The surface this nanobody covered, on a phage tail assembly chaperone from Comamonadaceae, was made mostly of helices and the loops that follow them, with hydrophobic side chains lying among charged ones.

Target: MAKLTLTAKPTFTVTVQIPVLGGGTEPVRFTFKAKRRSEFSDWLKELTENPGGRKDEEIVQEIASGWELEEAFNEKNIAELNELYPGASRAIVAAYINEYTGAKAGN

Starting nanobody: DVQLVESGGGLVQPGGSLRLSCAASESNLRLYLMAWYRQGPGEQRELVAVIWNERYINYADSVKGRFTISRDNAKNMVYLLMSNLRPEDTAVYYCNRGWSDPWGQGTQVTVSS

Co-folded model of the target and the binder:
């Protein structure tokens, strides 16, 4: 089914390239929460105007609702992912922002 | 361990220009939303400009048309070109990746005749 409608889906999926120690990345599929373009803009504005107000794992939960790892998607396991793979949370958020701004993987 | 080092500040007359630089120690700067903030004497730190990529750049109303943020991901650098400077632009300027990163020392900009 490839036909557009004016009924928005509540989520979408993106494969995020998680940086690994020693170089390179590993792909992990994330289920992201669909925001309207105006809601995305408001979210990003609030994030940038209030630095230090939220932890990385809280930010990830604001934009995502699931992943294709064996572990449950929750705050504890998101924090553990970021401990084991430094930069993981930032890669996840970057992938989300790229979907709204037109940047593509490899940039 | 992220180190962000601001530079390029100084004393300038009203109407003058300065270019601030931010050197980042991270090799993957393209993964980060980058921003400039400023803090005047006795004031809270405020957002000046934010850049994600060439299609997403925003400015505080007070600097629109006068300041230009840019980034060079190959050099891990972020810049703020400030033109037509006014005394109210006097502040310490900081670059930051936002969110939970620690603040650097900043660079002082003083606009005075």
């Amino acid at each position: 089914m490839a036909k557009l409608t004016l009924t928005a889906k509540p989520t979408f999926t993106v494969t995020v390239q998680i940086p690994v120690l020693g170089g390179g990345t590993e792909p992990v599929r994330f289920t992201f929460k669909a925001k309207r373009r105006s809601e995305f803009s408001d979210w990003l504005k609030e994030l940038t105007e209030n630095p230090g107000g939220r932890k990385d794992e809280e930010i990830v939960q604001e934009i995502a609702s699931g992943w294709e790892l064996e572990e449950a998607f929750n705050e504890k396991n998101i924090a553990e992912l970021n401990e084991l793979y430094p930069g993981a949370s930032r890669a996840i958020v970057a992938a989300y922002i790229n979907e709204y701004t037109g940047a593509k993987a490899g940039n | 361990d992220v180190q962000l080092v601001e530079s390029g500040g100084g004393l300038v007359q009203p109407g003058g220009s300065l270019r601030l630089s931010c050197a980042a120690s991270e090799s993957n700067l393209r993964l980060y939303l980058m921003a400039w903030y400023r803090q005047g004497p006795g004031e809270q730190r405020e957002l000046v400009a934010v850049i994600w990529n060439e299609r997403y750049i925003n400015y505080a109303d007070s600097v629109k048309g006068r300041f230009t943020i840019s980034r060079d991901n190959a050099k891990n650098m972020v810049y703020l070109l400030m033109s037509n400077l006014r005394p109210e632009d006097t502040a310490v300027y900081y670059c930051n990746r936002g969110w939970s990163d620690p603040w650097g020392q900043g660079t002082q900009v003083t606009v005075s005749s």

Both chains are numbered sequentially, without an antibody numbering scheme. All structures and binding effects here were computed, and none was tested experimentally.

At the outset, the binder's CDR3 set W99 against target L47, I59, R90 and V93, while CDR2 lay along target A94 to G102. Framework Y37 and W103 rested on target P51. This design was the first baseline.

The first mutant was R30K/L31M, in CDR1, where R30 had no steady partner and L31 only grazed target R90 and A94. Its predicted affinity was essentially unaltered, and the baseline stood. M31 reached target A91 to no evident benefit, and K30 remained unengaged.

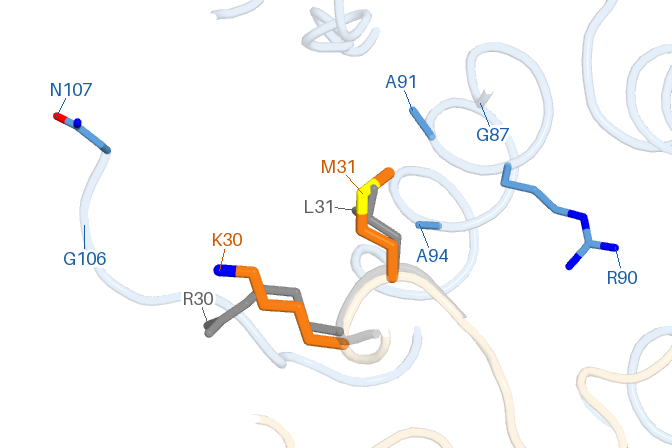
L31M and R30K near target R90, A91 and A94, with old side chains gray, new ones orange and target residues blue. In every panel, a dashed line is a polar contact in that particular model; the text follows the consensus of the predictions, so the two can differ.

In W52F/N58K/R97S, W52 of CDR2 had covered target A94, I97, N98 and T101, hydrogen bonding to the latter two. N58 had been free, and R97 of CDR3 had sat near target R90. These edits yielded a tighter predicted binder, the new baseline. F52 kept A94, I97 and N98 without the hydrogen bonds, K58 stayed free, and S97 hydrogen bonded to R90. Replacing repulsion between arginines with a hydrogen bond plausibly helped, though the serine was not tested alone.

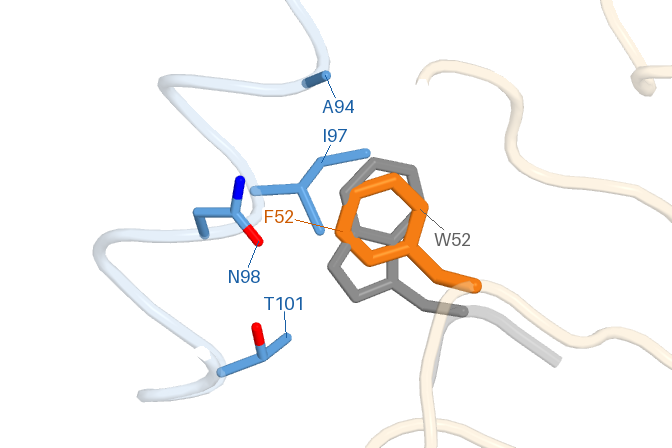
W52F beside target A94, I97, N98 and T101.

R55L/G98P changed two lightly engaged residues, R55 near target T101 to A103 and G98 near target L47, T48 and P51. Following these edits, modelled binding was enhanced, and both were carried forward. L55 met target A103, while P98 settled against target L47 and T48 and its backbone hydrogen bonded to R90. Proline may have both filled space and stiffened CDR3.

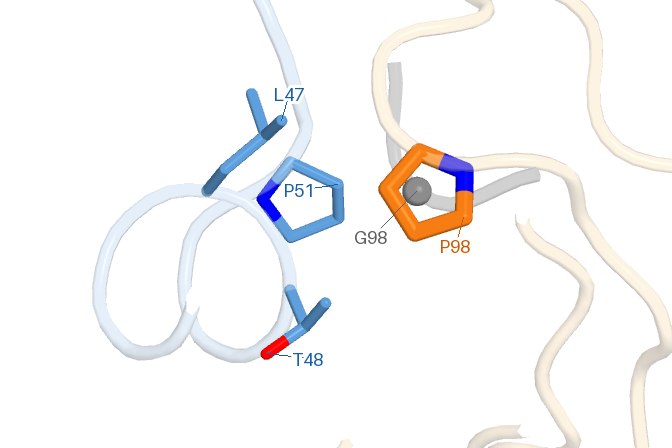
G98P beside target L47, T48 and P51.

Next came L31I/F52Y/S100Y. By now L31 lay against target R90, A91 and A94, F52 against target A94, I97 and N98, and S100 hydrogen bonded to R90. Judged against the baseline, predicted binding was greatly diminished. I31 largely withdrew, Y52 gained a hydrogen bond to N98 but left A94, and Y100 merely leaned on R90. The bonds from S97 to R90 and W99 to target D56 also went, suggesting an unsettled CDR3.

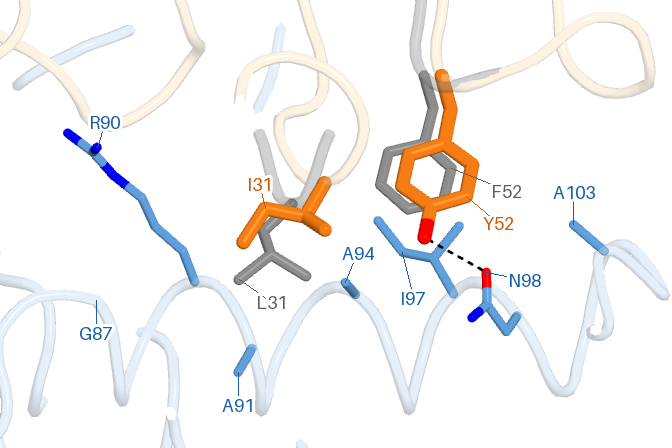
F52Y and L31I among target R90, A91, A94, I97 and N98.

N28I/F52W replaced an asparagine that brushed target P19 and put tryptophan back over target A94, I97 and N98. Computed binding went down sharply. I28 found no partner and S100 lost its bond to R90, although W52 regained target T101 and a hydrogen bond to N98. The contacts do not explain so large a drop.

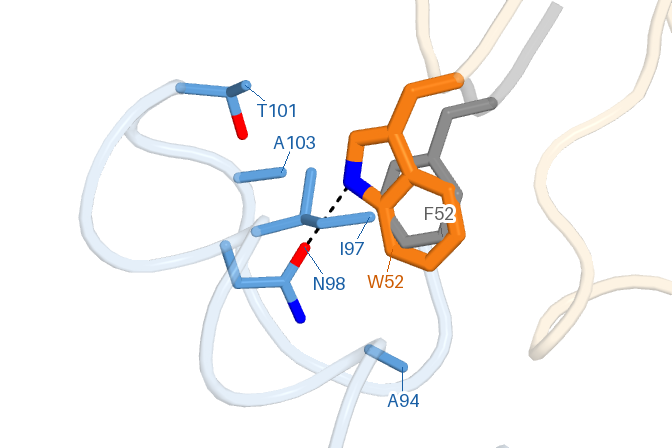
F52W beside target A94, I97, N98 and T101.

Y32Q/P98E/W99E altered Y32, which leaned on target R90, P98 over target L47 and T48, and W99 amid target L47, D56, I59, R90 and V93. The variant was predicted to be strongly affinity-reducing. It could not be placed reliably on the target, so its contacts are unknown. Charged glutamates would presumably suit that largely hydrophobic patch poorly.

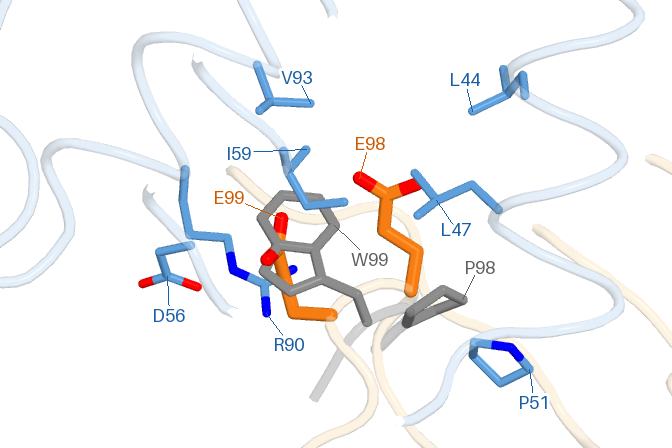
W99E and P98E, laid onto the baseline's pose, near target L47, D56, I59, R90 and V93.

In N53H/S97N/P98V, N53 had only skimmed target N98, T101 and A103, whereas S97 and the P98 backbone had bonded to target R90. Predicted affinity was compromised. H53 hydrogen bonded to T101 and V98 still covered target L47 and T48, but neither N97 nor V98 kept its bond to R90. Those losses, and W99 leaving target L47, may have outweighed the gains.

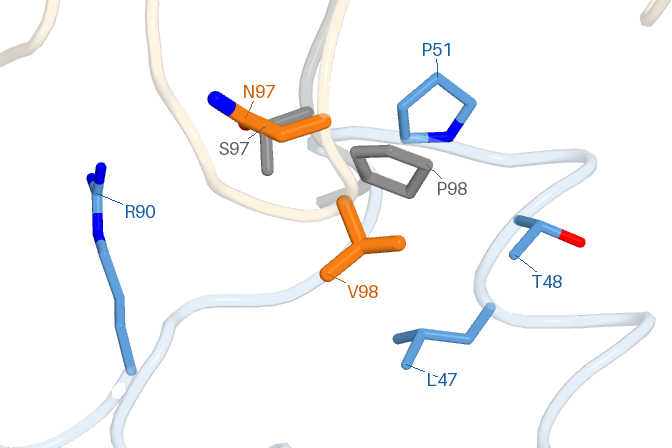
P98V and S97N near target L47, T48, P51 and R90.

L31Y/N53D/D101G took L31 from target R90, A91 and A94, along with the marginal contacts of N53 near target N98 and D101 near target G52. It yielded a far looser binder in the model. The nanobody shifted, Y31 kept only R90, and the other new residues contributed little. S97 lost R90 and P98 lost target T48, perhaps because the bulky tyrosine displaced the loops.

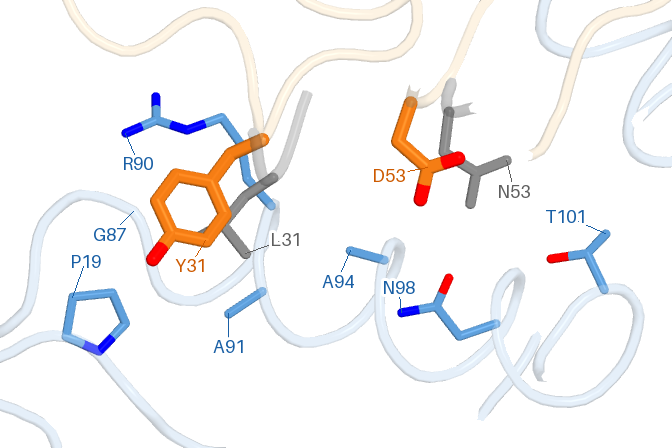
L31Y and N53D near target R90, A91, A94 and N98.

Y32T/Y56V/S100V put branched side chains in place of Y32 and S100, both on target R90, and Y56, on target L44 and T101. Expected binding was much reduced. The pose moved, V56 lost touch, and T32 and V100 made only glancing contact. A new salt bridge from K58 to target E49 did not compensate, probably because the shorter side chains could not span what the tyrosines had covered.

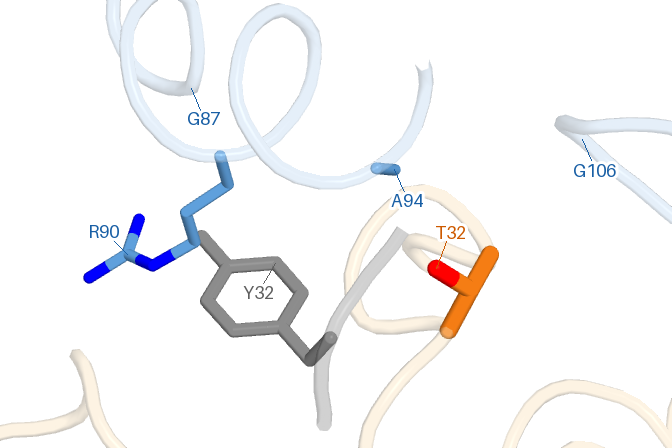
Y32T near target G87, R90 and A94.

L31N/F52V/W99D changed L31 beside target A91, F52 over target A94 to N98, and W99 in its patch around target I59 and V93. Against the baseline, it conferred greatly diminished predicted binding. In a shifted pose, N31 disengaged and V52 kept only target I97. D99 formed a salt bridge with target R90, apparently a poor trade for so much hydrophobic contact.

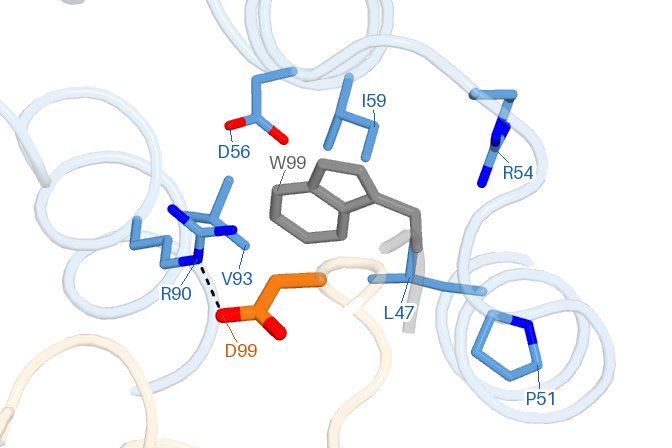
W99D among target L47, D56, I59, R90 and V93.

In L29F/S100D/D101N, L29 had no steady partner, S100 was bonded to target R90, and D101 hovered near target G52 and G53. Predicted binding went up, and this mutant became the baseline. D100 lay against target R54, while F29 and N101 made no steady contact. W99 regained a backbone hydrogen bond to G52 and nestled against target D56, and N28 met target P19. An acid beside R54 may have been favorable, though the gain could have come from better-seated loops.

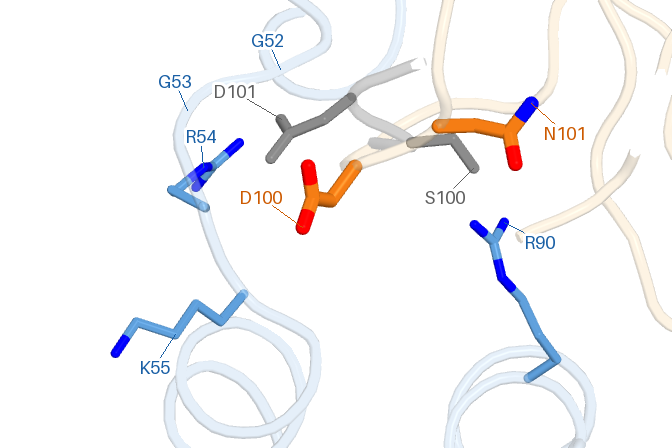
S100D and D101N near target G52, R54, K55 and R90.

N28Q/L55F/P98A addressed N28 on target P19, L55 on target A103, and P98 on target L47, T48 and R90. The variant was affinity-reducing in the prediction. Q28 and F55 kept their partners, but A98 held only T48, and D100 came near the like charge of target D56. Losing the proline ring seemed the likeliest cause.

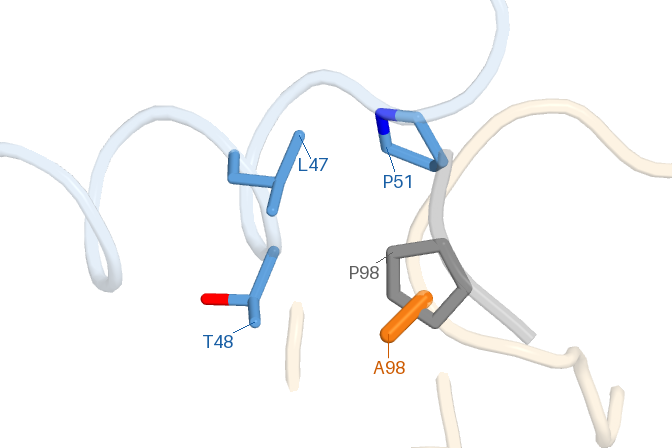
P98A beside target L47, T48 and P51.

R30E/S97R/P98G changed the unengaged R30 and reverted S97, bonded to target R90, and P98, seated on target L47 and T48. Modelled affinity was compromised. E30 touched nothing steadily, G98 left the patch nearly bare, and D100 lost target R54. R97 made a backbone hydrogen bond to R90 but restored the neighboring positive charges, a likely cost.

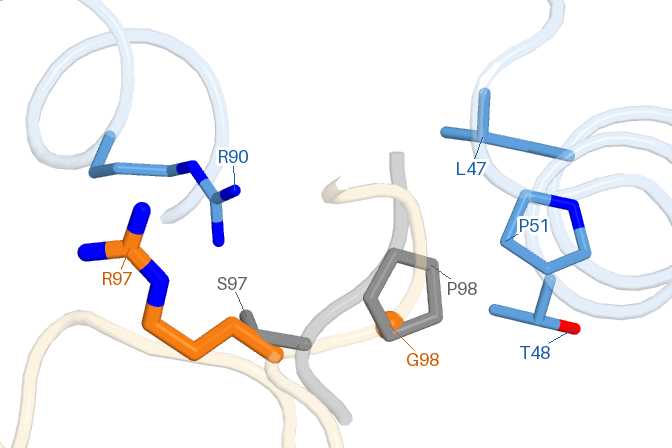
P98G and S97R near target L47, T48, P51 and R90.

Y32L/L33F/S97T replaced Y32 and S97, both on target R90, and L33, on target T48. It yielded a much looser predicted binder. L32 still touched R90 and F33 reached target L44 and I97, but T97 made no bond to R90, and L31 and P98 lost their hold on it too. Crowding by phenylalanine or the branched threonine may have disturbed this cluster.

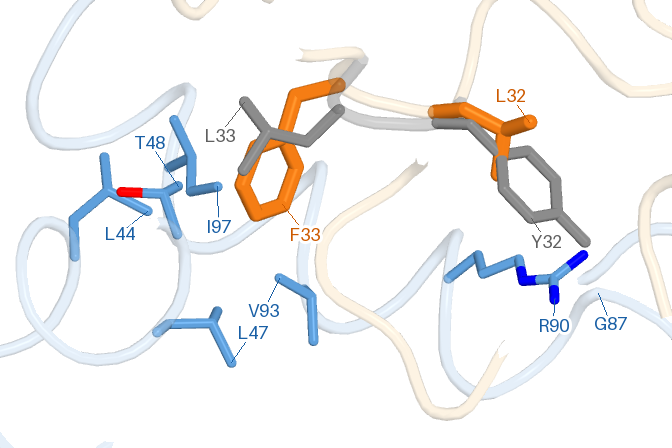
L33F and Y32L near target L44, T48, R90 and I97.

F52W/P98G/D100S restored starting residues where F52 touched target A94 and I97, P98 target L47 and T48, and D100 target R54. Following these edits, computed binding was reduced. W52 extended to target N98 and T101, and S100 hydrogen bonded to target D56, but G98 scarcely reached the surface. The added contacts apparently could not replace what was lost.

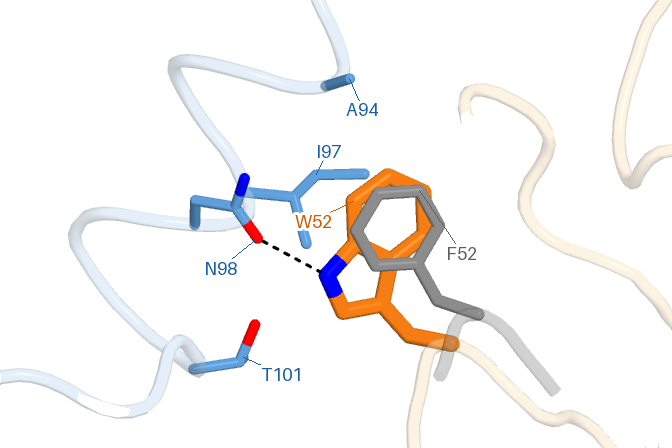
F52W against target A94, I97, N98 and T101.

L55D/S97Y/D100T changed L55 on target A103, S97 bonded to target R90, and D100 on target R54. Judged against the baseline, predicted binding was severely diminished. D55 largely let go and T100 bonded to target D56. Y97 still hydrogen bonded to R90, but P98 no longer did, hinting that position 97 had little room for a ring.

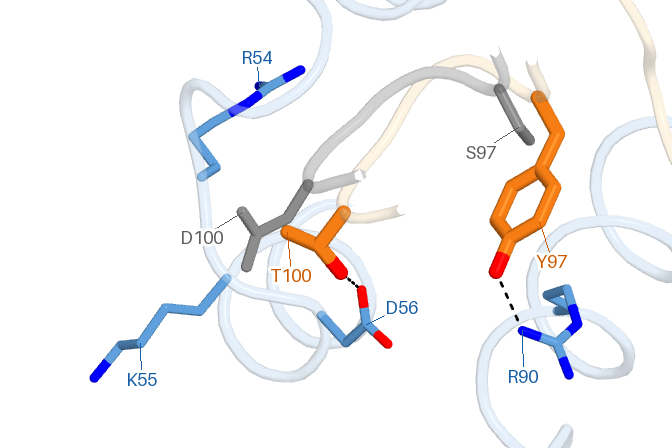
D100T and S97Y near target R54, K55, D56 and R90.

The best design therefore carried L29F/W52F/R55L/N58K/R97S/G98P/S100D/D101N. It was predicted to bind far better than the start, with a confidently modelled interface.

Final nanobody: DVQLVESGGGLVQPGGSLRLSCAASESNFRLYLMAWYRQGPGEQRELVAVIFNELYIKYADSVKGRFTISRDNAKNMVYLLMSNLRPEDTAVYYCNSPWDNPWGQGTQVTVSS

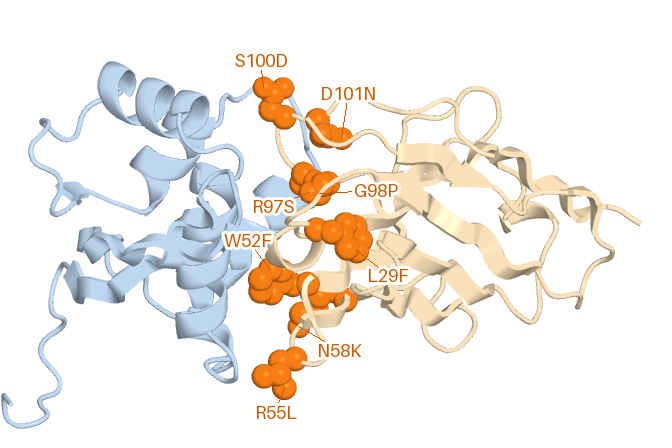
The final complex, target pale blue and binder pale orange, with side chains that differ from the start as orange spheres.

Since edits always came in groups, preferences at single positions remain inferences. The predictions favored a binder that filled the hydrophobic patch at target L47, T48, I59 and V93 with P98 and W99, and surrounded target R90 with L31, Y32 and a small hydrogen-bonding serine at 97. They favored phenylalanine at 52 over target A94 and I97, leucine at 55 by target A103, tyrosine at 56 across target L44 and T101, and aspartate at 100 beside target R54. Framework Y37 and W103 remained on target P51.

They disfavored acids at 99, any tested replacement of P98 or Y32, and a larger or positive side chain at 97. An extra hydrogen bond or salt bridge did not rescue mutants that gave up hydrophobic contact or loosened the arrangement around target R90.